# Reshaping an antibody interface against a Peptoniphilus DUF1659 protein

Target, a DUF1659 domain-containing protein from Peptoniphilus (possibly a single domain of it): MAVNVNDKKIMLKTVTSNTNPDGTVKKRSITVRNIDNNATNDSLYALSKGVGSLVDGSLASSSKITEEVFEEQA

Starting antibody Fv: VH: EVQLVQSGAEVKKPGSSVKVSCKASGGTLSSDFASWVRQAPGQGLEWMGVIFLVENLANYAQKFQGRVTITADESTSTAYMELSSLRSEDTAVYYCARYRQGRTGRLFIAYWGQGTLVTVSS VL: NFMLTQPHSVSESPGKTVTISCTRSSGSIDSSPVQWYQQRPGSAPTTVIYDGSNRPSGVPDRFSGSIDSSSNSASLTISGLKTEDEADYYCQSLEHENAYLVFGGGTKLTVL

Predicted structure:
Amino acid sequence: MAVNVNDKKIMLKTVTSNTNPDGTVKKRSITVRNIDNNATNDSLYALSKGVGSLVDGSLASSSKITEEVFEEQA
Amino acid sequence: EVQLVQSGAEVKKPGSSVKVSCKASGGTLSSDFASWVRQAPGQGLEWMGVIFLVENLANYAQKFQGRVTITADESTSTAYMELSSLRSEDTAVYYCARYRQGRTGRLFIAYWGQGTLVTVSS
Amino acid sequence: NFMLTQPHSVSESPGKTVTISCTRSSGSIDSSPVQWYQQRPGSAPTTVIYDGSNRPSGVPDRFSGSIDSSSNSASLTISGLKTEDEADYYCQSLEHENAYLVFGGGTKLTVL
């Protein structure tokens, strides 16, 4: 039995961090979905930096998430 | 001073598509983000999506996913919004909005286009 | 994911002060920056407040913004009201997990 990739989705996960007045660190995750499959890693990192500027905090990490949906070959 | 100029009003039939352009000129933009926001007659503002022009990467509101395509030409500082499978409830003024970095370091919408009326009628 | 609730309308006399509220339904108002927009009839919106309390260049200092964490709300305050302030006002925040912009329903300000 062979399987195919029926669908591929790329998402960008950006994590920002803030230091609260009491010195504790708060992290938040932002996910941009339905990224063009041809997006380069450099482009995705640049987007994470831009997204970090839209929200509260500084950029802590940038990750590409790839989801591949399998389907049984006919 | 940055000015955003949008393409002219359009009258469309249900089931068709519309593509609205938004060109930035004058001044210097500190950011390459553009959002599209629409406003149906007598209604409030509704966000459709944002694009990072340099990378041509867009994030869409869930409501419009699958019907909207936002693209950009960074070399001409122009953003585009195309909405397909038009319905009468898509009748609205469509605004482009461009971002600037404020003194806090945060990006905010600093410039709005004049708006483009799209009327969908049979 | 959340809603921003504004009063449908407010009114006040010239020279007086008005405050327009913007209450977040779930999650903290502090989790994302809040912007305010003015839209005069027949015109495009303009930004009057960004990041809670900051005024873009050219916006009069009689416009001020604030955040109240205990009521989970933001406020736009306009002092020394002028007839030209008669407009619709929208608050806006960001749904942090997906980077979606969320607008309040808008408030019609009438200056009597």
């Amino acid at each position: 039995m062979a399987v195919n990739v029926n669908d591929k989705k790329i998402m960008l996960k950006t994590v920002t961090s803030n230091t609260n007045p009491d010195g504790t660190v708060k992290k938040r995750s932002i996910t941009v979905r339905n990224i063009d499959n041809n997006a380069t890693n450099d482009s995705l990192y640049a987007l994470s930096k831009g997204v970090g500027s839209l929200v509260d905090g500084s950029l802590a990490s940038s990750s590409k998430i790839t989801e591949e949906v399998f389907e049984e070959q006919a | 001073e940055v000015q955003l100029v949008q393409s002219g009003a359009e009258v469309k039939k249900p089931g068709s598509s519309v593509k609205v352009s938004c060109k930035a000129s004058g001044g210097t933009l500190s950011s390459d983000f553009a959002s599209w926001v629409r406003q149906a007659p007598g209604q409030g503002l509704e966000w459709m999506g944002v694009i990072f022009l340099v990378e041509n990467l867009a994030n869409y509101a869930q409501k419009f996913q699958g019907r909207v395509t936002i693209t950009a030409d960074e070399s001409t500082s122009t953003a585009y919004m195309e909405l397909s499978s038009l319905r009468s409830e898509d009748t609205a003024v469509y605004y482009c909005a461009r971002y600037r970095q404020g003194r806090t370091g945060r990006l905010f919408i600093a410039y709005w286009g004049q708006g483009t009326l799209v009327t969908v009628s049979s | 994911n959340f809603m921003l609730t504004q009063p449908h309308s407010v009114s006040e006399s010239p020279g007086k002060t008005v405050t327009i509220s913007c209450t977040r339904s779930s999650g903290s108002i502090d989790s994302s920056p809040v912007q305010w927009y003015q839209q005069r009839p027949g015109s495009a919106p303009t930004t009057v407040i960004y990041d809670g309390s900051n005024r873009p260049s050219g916006v009069p200092d009689r416009f001020s913004g604030s955040i109240d964490s205990s009521s989970n709300s933001a406020s736009l305050t306009i002092s020394g009201l002028k007839t030209e302030d008669e407009a619709d006002y929208y608050c806006q925040s960001l749904e942090h997990e997906n980077a979606y912009l969320v607008f309040g329903g808008g408030t019609k300000l009438t200056v009597l």

The site combined a target strand, Arg28 to Arg33, with a helix running from Ser43 to Val55 and nearby loops. The helix offered a largely hydrophobic face, including Leu47, Gly50 and Leu54. VH Phe33, Phe52 and Leu57 gathered around target Leu47, CDR-H3 covered the end of the helix, and CDR-L3 lay along the strand.

All structures and binding outcomes here were computed predictions, and none was measured experimentally. Numbering runs sequentially along each chain, with antibody residues marked VH or VL. Each variant paired two mutations and was compared with the working design, the best so far, so each outcome belongs to the pair.

## 1. VH Leu57 to Val and VH Tyr99 to Phe

With VH Leu57 to Val and VH Tyr99 to Phe, the modelled interface deteriorated. The CDR-H2 leucine had rested against target Leu47, and the CDR-H3 tyrosine against target Leu54. The variant could not be placed reliably, so the cost of shortening one side chain or removing the other's hydroxyl remained unclear. The starting design was kept.

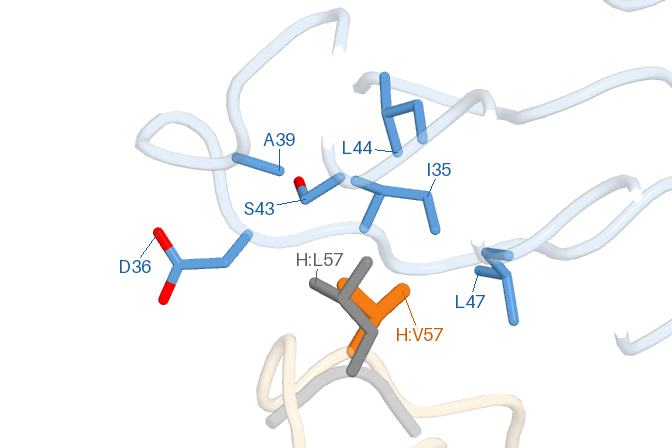
VH Leu57 to Val, with the old side chain in gray, the new in orange and target residues, including Ser43, Leu44 and Leu47, in blue. Each close-up shows one of several predicted models, with close polar atoms joined by dashes; some don't hold up in repeat predictions, and the text doesn't count them.

## 2. VL His96 to Glu and VL Glu97 to Ser

VL His96 to Glu with VL Glu97 to Ser was predicted to be neutral and was not adopted. The CDR-L3 histidine had lain against target Arg28, Ile30 and Val55, whereas glutamate only grazed target Ser29 and Ile30. VL Ser97 kept the backbone hydrogen bond to target Thr31, an interaction that needs no particular side chain.

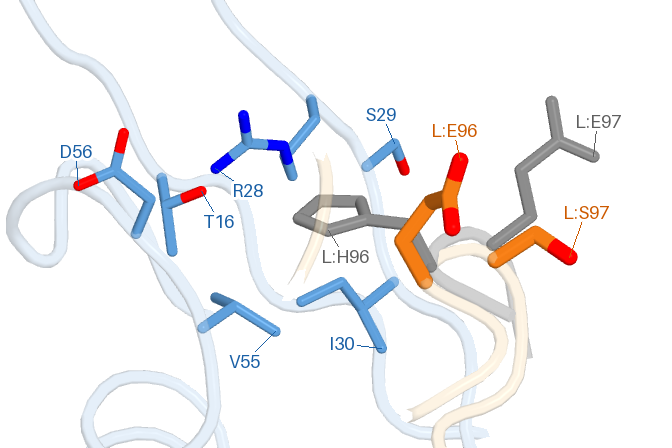
VL His96 to Glu and VL Glu97 to Ser beside target Arg28, Ser29, Ile30 and Val55.

## 3. VH Arg106 to Lys and VH Leu107 to Ile

VH Arg106 to Lys and VH Leu107 to Ile, both in CDR-H3, left predicted binding about the same. Lysine gave up arginine's salt bridge to target Asp56 but hydrogen-bonded to the backbone of target Gly52, Val55 and Gly57. Isoleucine preserved leucine's contacts with target Ser53 and Leu54. The salt bridge thus appeared replaceable, though neither mutation was carried forward.

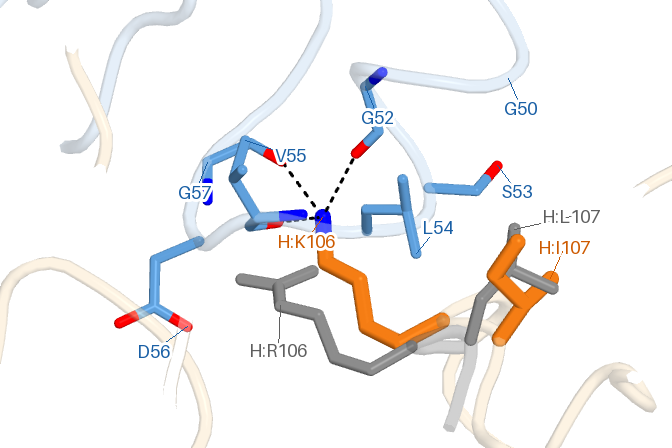
VH Arg106 to Lys and VH Leu107 to Ile near target Gly52 through Gly57.

## 4. VH Glu55 to Ser and VL Ala99 to Leu

VH Glu55 to Ser with VL Ala99 to Leu brought a large predicted gain. In CDR-L3, alanine had scarcely reached target Ile30, while leucine met target Ile30, Val51 and Leu54, plausibly filling hydrophobic space between strand and helix. The CDR-H2 serine still touched target Ser43, without glutamate's hydrogen bond. Although VL Pro33 and His96 lost their packing against target Val55, this became the working design.

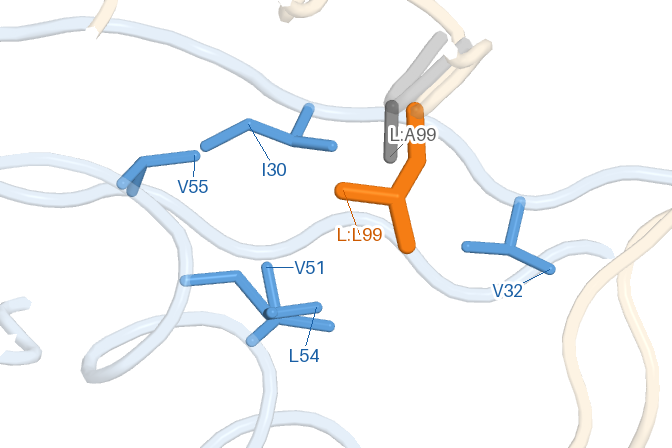
VL Ala99 to Leu among target Ile30, Val51 and Leu54.

## 5. VH Ser55 to Phe and VL Ser31 to Tyr

The variant carrying VH Ser55 to Phe and VL Ser31 to Tyr was expected to be a much weaker binder and was dropped. Phenylalanine extended serine's contact with target Ser43 to target Ala39, Leu44 and Leu47. The CDR-L1 tyrosine kept a backbone hydrogen bond to target Arg28 and also leaned against it. These added contacts did not explain the loss.

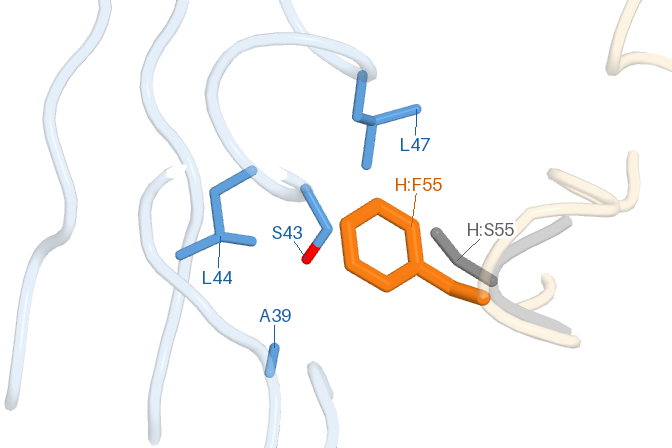
VH Ser55 to Phe near target Ala39, Ser43, Leu44 and Leu47, with the old binder overlaid on the new pose.

## 6. VH Arg106 to Leu and VL Leu99 to Tyr

VH Arg106 to Leu and VL Leu99 to Tyr made the antibody far less likely to bind, by the model. Arginine had covered target Val55 and Asp56, and leucine target Ile30, Val51 and Leu54. No dependable arrangement emerged for the variant, which was discarded. A bulky, polar-tipped tyrosine may have suited that hydrophobic patch poorly, but either mutation could have been responsible.

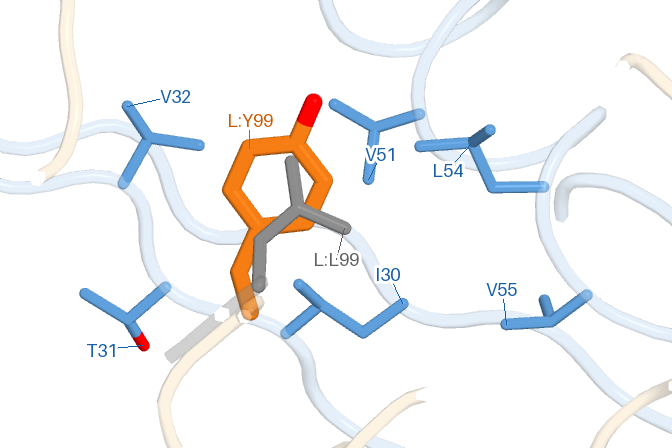
VL Leu99 to Tyr with target Ile30, Val32, Val51 and Leu54.

## 7. VH Phe52 to Val and VH Leu57 to Ala

A large predicted loss followed VH Phe52 to Val and VH Leu57 to Ala. Both shortened CDR-H2 residues still reached target Leu47, but the first lost target Ala46 and the second target Ala39. Trimming both together probably left too little hydrophobic surface covering the helix. The working design stayed as it was.

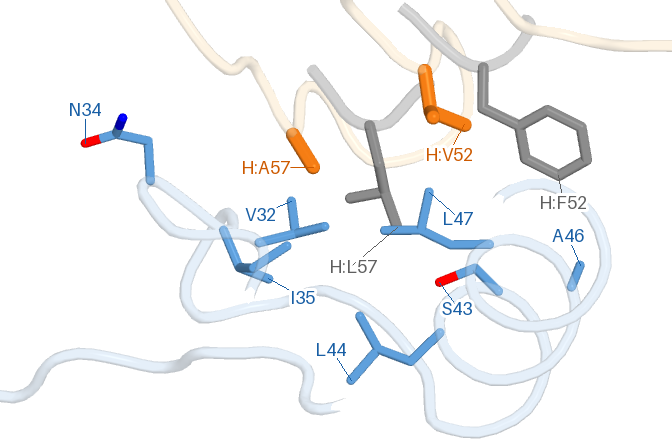
VH Leu57 to Ala and VH Phe52 to Val around target Ser43, Ala46 and Leu47.

## 8. VH Ala58 to Phe and VL Ser31 to Ala

VH Ala58 to Phe with VL Ser31 to Ala was predicted to be strongly deleterious, and neither was kept. The CDR-H2 alanine had only brushed target Val32. Phenylalanine lay against target Asn34, while neighboring VH Asn59 lost target Val32, suggesting that the ring disturbed the local fit. VL Ala31 retained serine's backbone hydrogen bond to target Arg28.

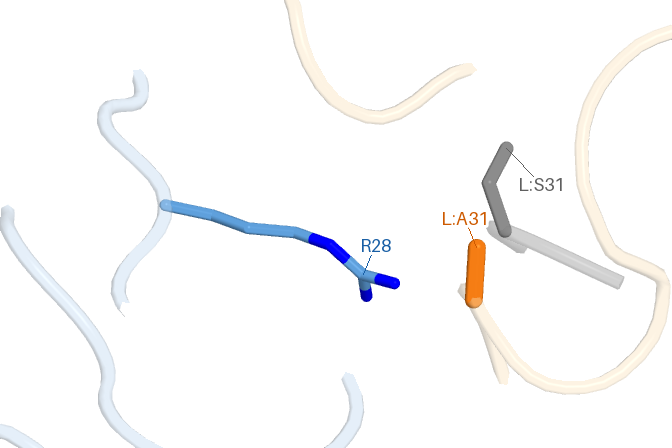
VL Ser31 to Ala beside target Arg28.

## 9. VH Ala58 to Leu and VL Pro33 to Val

After VH Ala58 to Leu and VL Pro33 to Val, the modelled interface deteriorated sharply. Leucine found no stable partner in place of alanine's faint contact with target Val32. In CDR-L1, proline had skimmed target Leu54, whereas valine met target Val55 and Asp56. The contacts gave no clear cause, though a second loss hinted that VH position 58 tolerated bulk poorly. The variant was set aside.

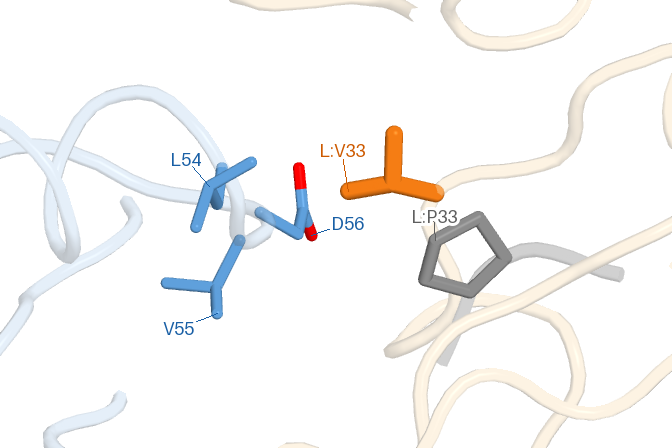
VL Pro33 to Val near target Leu54, Val55 and Asp56.

## 10. VH Phe33 to Tyr and VL Leu99 to Ile

VH Phe33 to Tyr and VL Leu99 to Ile produced a large predicted loss and were rejected. The CDR-H1 phenylalanine had covered target Leu47, Gly50 and Leu54, and the leucine had bridged strand and helix. The variant's position was too uncertain to read contacts from. Burying a hydroxyl can be costly, and isoleucine branches closer to the backbone, so either modest change might have spoiled a close fit.

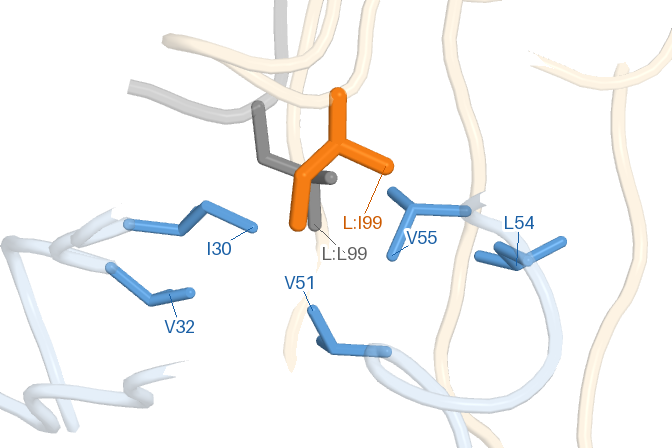
VL Leu99 to Ile among target Ile30, Val51 and Leu54.

## 11. VH Phe33 to Tyr and VL Leu99 to Pro

Pairing VH Phe33 to Tyr with VL Leu99 to Pro was also expected to give a much weaker binder. Both original residues had touched target Leu54, and again no trustworthy complex emerged. The shared tyrosine was a suspect, but proline also shortens the side chain and constrains the backbone. Neither mutation entered the working design.

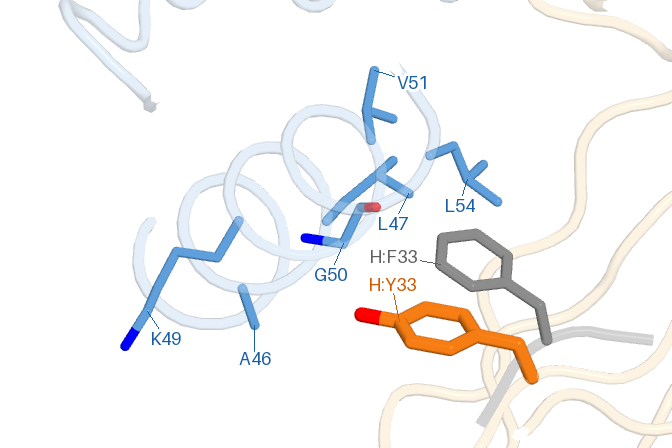
VH Phe33 to Tyr facing target Leu47, Gly50 and Leu54.

## 12. VH Ser55 to Gly and VH Arg106 to Thr

With VH Ser55 to Gly and VH Arg106 to Thr, the modelled interface improved, and both were carried forward. Glycine kept only a trace of serine's contact with target Ser43. Threonine exchanged arginine's packing against target Val55 and Asp56 for a hydrogen bond to that aspartate, and VL Pro33 regained target Val55. A compact polar residue may have fitted the end of the helix more easily.

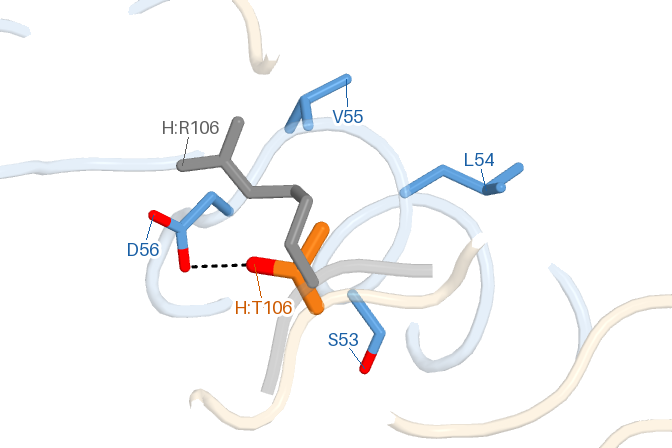
VH Arg106 to Thr beside target Val55 and Asp56.

## 13. VH Asn59 to Ile and VH Gln101 to Leu

VH Asn59 to Ile with VH Gln101 to Leu was predicted to be deleterious and was not retained. Like the residues they replaced, the CDR-H2 isoleucine touched target Val32 and the CDR-H3 leucine hardly reached target Ser53. Elsewhere, VL His96, Asn98 and Leu99 lost contacts with target Ile30, Arg33 and Val32, respectively. The added hydrophobic groups found no new partners and may have indirectly loosened the hold on the strand.

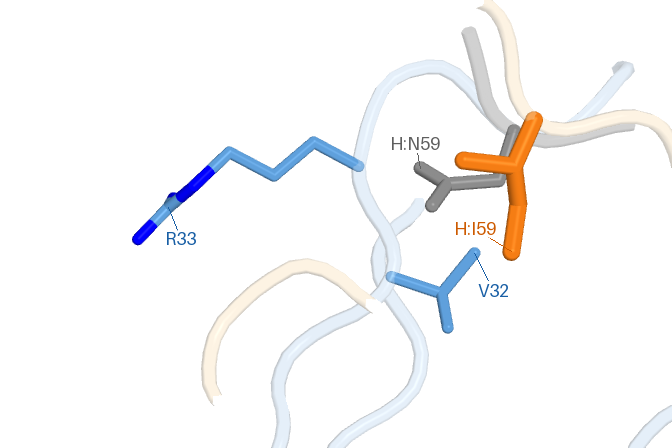
VH Asn59 to Ile near target Val32 and Arg33.

## 14. VH Leu57 to Ala and VL Pro33 to Asn

By the model, VH Leu57 to Ala and VL Pro33 to Asn made binding less likely. Alanine met target Ile35 but surrendered leucine's contacts with target Ser43, Leu44 and Leu47. Asparagine only grazed target Asp56, where proline had covered both it and target Val55. New backbone hydrogen bonds from VH Ala58 to target Asn34 apparently did not repay the lost packing, and the working design stood.

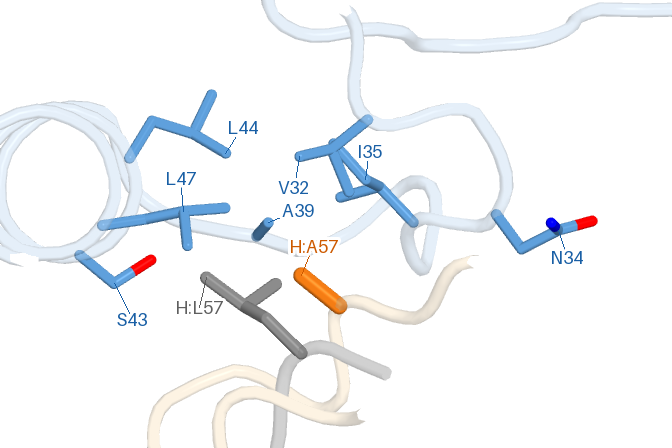
VH Leu57 to Ala with target Ile35, Ser43, Leu44 and Leu47.

## 15. VH Phe52 to Leu and VL His96 to Glu

VH Phe52 to Leu and VL His96 to Glu were predicted to be neutral together and were not adopted. Leucine kept phenylalanine's contacts with target Ala46 and Leu47, suggesting that a sufficiently large hydrophobic group could stand in for the ring. Glutamate lost histidine's contact with target Ile30 but stayed against the oppositely charged target Arg28.

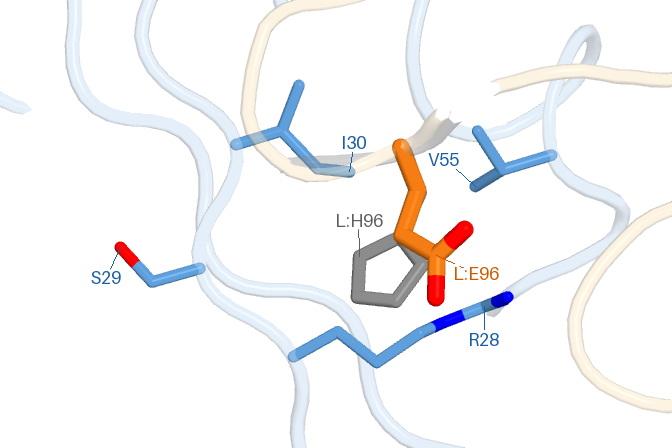
VL His96 to Glu beside target Arg28 and Ile30.

## 16. VH Phe33 to Trp and VH Gly55 to Ser

VH Phe33 to Trp with VH Gly55 to Ser was predicted to be beneficial, giving a new working design. Tryptophan kept target Leu47, Gly50 and Leu54, added target Val51 and hydrogen-bonded to the backbone of target Gly50. Glycine leaves a helix surface exposed, which plausibly suited the broad indole and its NH. Serine settled against target Ser43 and Leu47, while VH Phe52 and Leu57 widened their contacts. These gains seemingly outweighed lost hydrogen bonds to target Ser53 and Asp56.

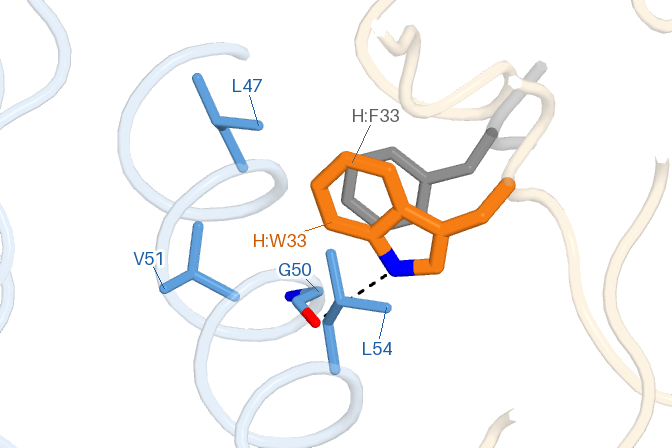
VH Phe33 to Trp facing target Leu47, Gly50, Val51 and Leu54.

## 17. VH Leu57 to Tyr and VH Leu107 to Pro

VH Leu57 to Tyr and VH Leu107 to Pro led to a large predicted loss and were discarded. Tyrosine gained target Val32 but lost target Ala39, Ser43 and Leu44, while VH Trp33 and Ser55 both came away from target Leu47. Proline retained leucine's contacts with target Ser53 and Leu54. The larger tyrosine may have pushed its neighbors off the helix.

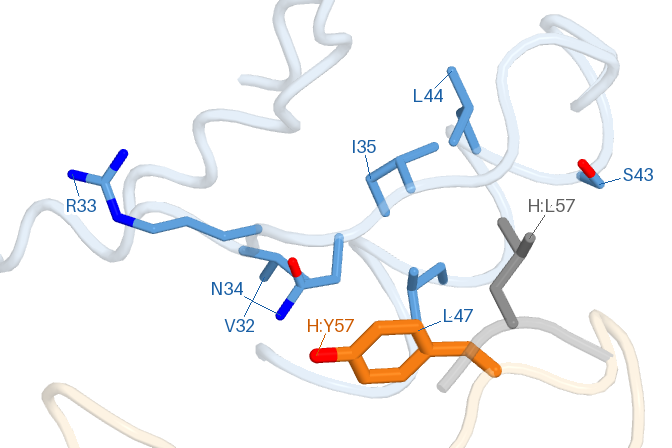
VH Leu57 to Tyr among target Val32, Ile35, Ser43 and Leu47.

## 18. VH Ser55 to Tyr and VL Leu94 to Val

With VH Ser55 to Tyr and VL Leu94 to Val, the antibody was expected to be a far weaker binder. Tyrosine kept target Ser43 but lost target Leu47, and the CDR-L3 valine firmed up a faint contact with target Val55. VH Trp33 lost its hydrogen bond and its contact with target Val51, suggesting that a ring at VH position 55 could unsettle nearby packing. Neither mutation was kept.

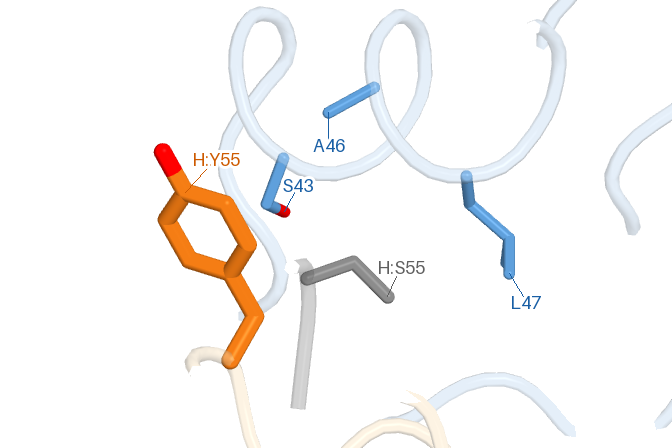
VH Ser55 to Tyr near target Ser43, Ala46 and Leu47.

## The final design and what the target wants

The best design overall came from variant 16: VH: EVQLVQSGAEVKKPGSSVKVSCKASGGTLSSDWASWVRQAPGQGLEWMGVIFLVSNLANYAQKFQGRVTITADESTSTAYMELSSLRSEDTAVYYCARYRQGRTGTLFIAYWGQGTLVTVSS VL: NFMLTQPHSVSESPGKTVTISCTRSSGSIDSSPVQWYQQRPGSAPTTVIYDGSNRPSGVPDRFSGSIDSSSNSASLTISGLKTEDEADYYCQSLEHENLYLVFGGGTKLTVL

It carried VH Phe33 to Trp, VH Glu55 to Ser, VH Arg106 to Thr and VL Ala99 to Leu. Its interface was confidently modelled, and it was expected to be a much stronger binder than the start.

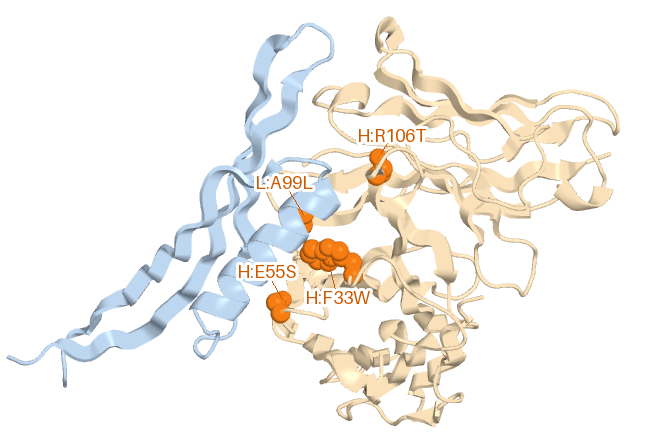
The final complex, with the target in pale blue, the binder in pale orange and side chains that differ from the start as orange spheres.

The predictions favored closely fitted hydrophobic cover of the target helix: tryptophan at VH 33 over target Gly50, phenylalanine or leucine at VH 52, leucine at VH 57 beside target Leu47, and leucine at VL 99 bridging to the strand. VH Tyr99 and Leu107 completed the cover of target Leu54, with isoleucine tolerated in place of the latter.

At the edges, they favored serine or glycine at VH 55 and a polar residue such as threonine at VH 106, with no salt bridge required. The strand was held partly by backbone hydrogen bonds, from VL 31 to target Arg28 and from VL 97 to target Thr31, while VL 96 accepted histidine or glutamate.

With the caution that every mutation had a partner, the predictions argued against aromatics at VH 55, bulk at VH 58, tyrosine at VH 33, and replacing the leucine at either VH 57 or VL 99.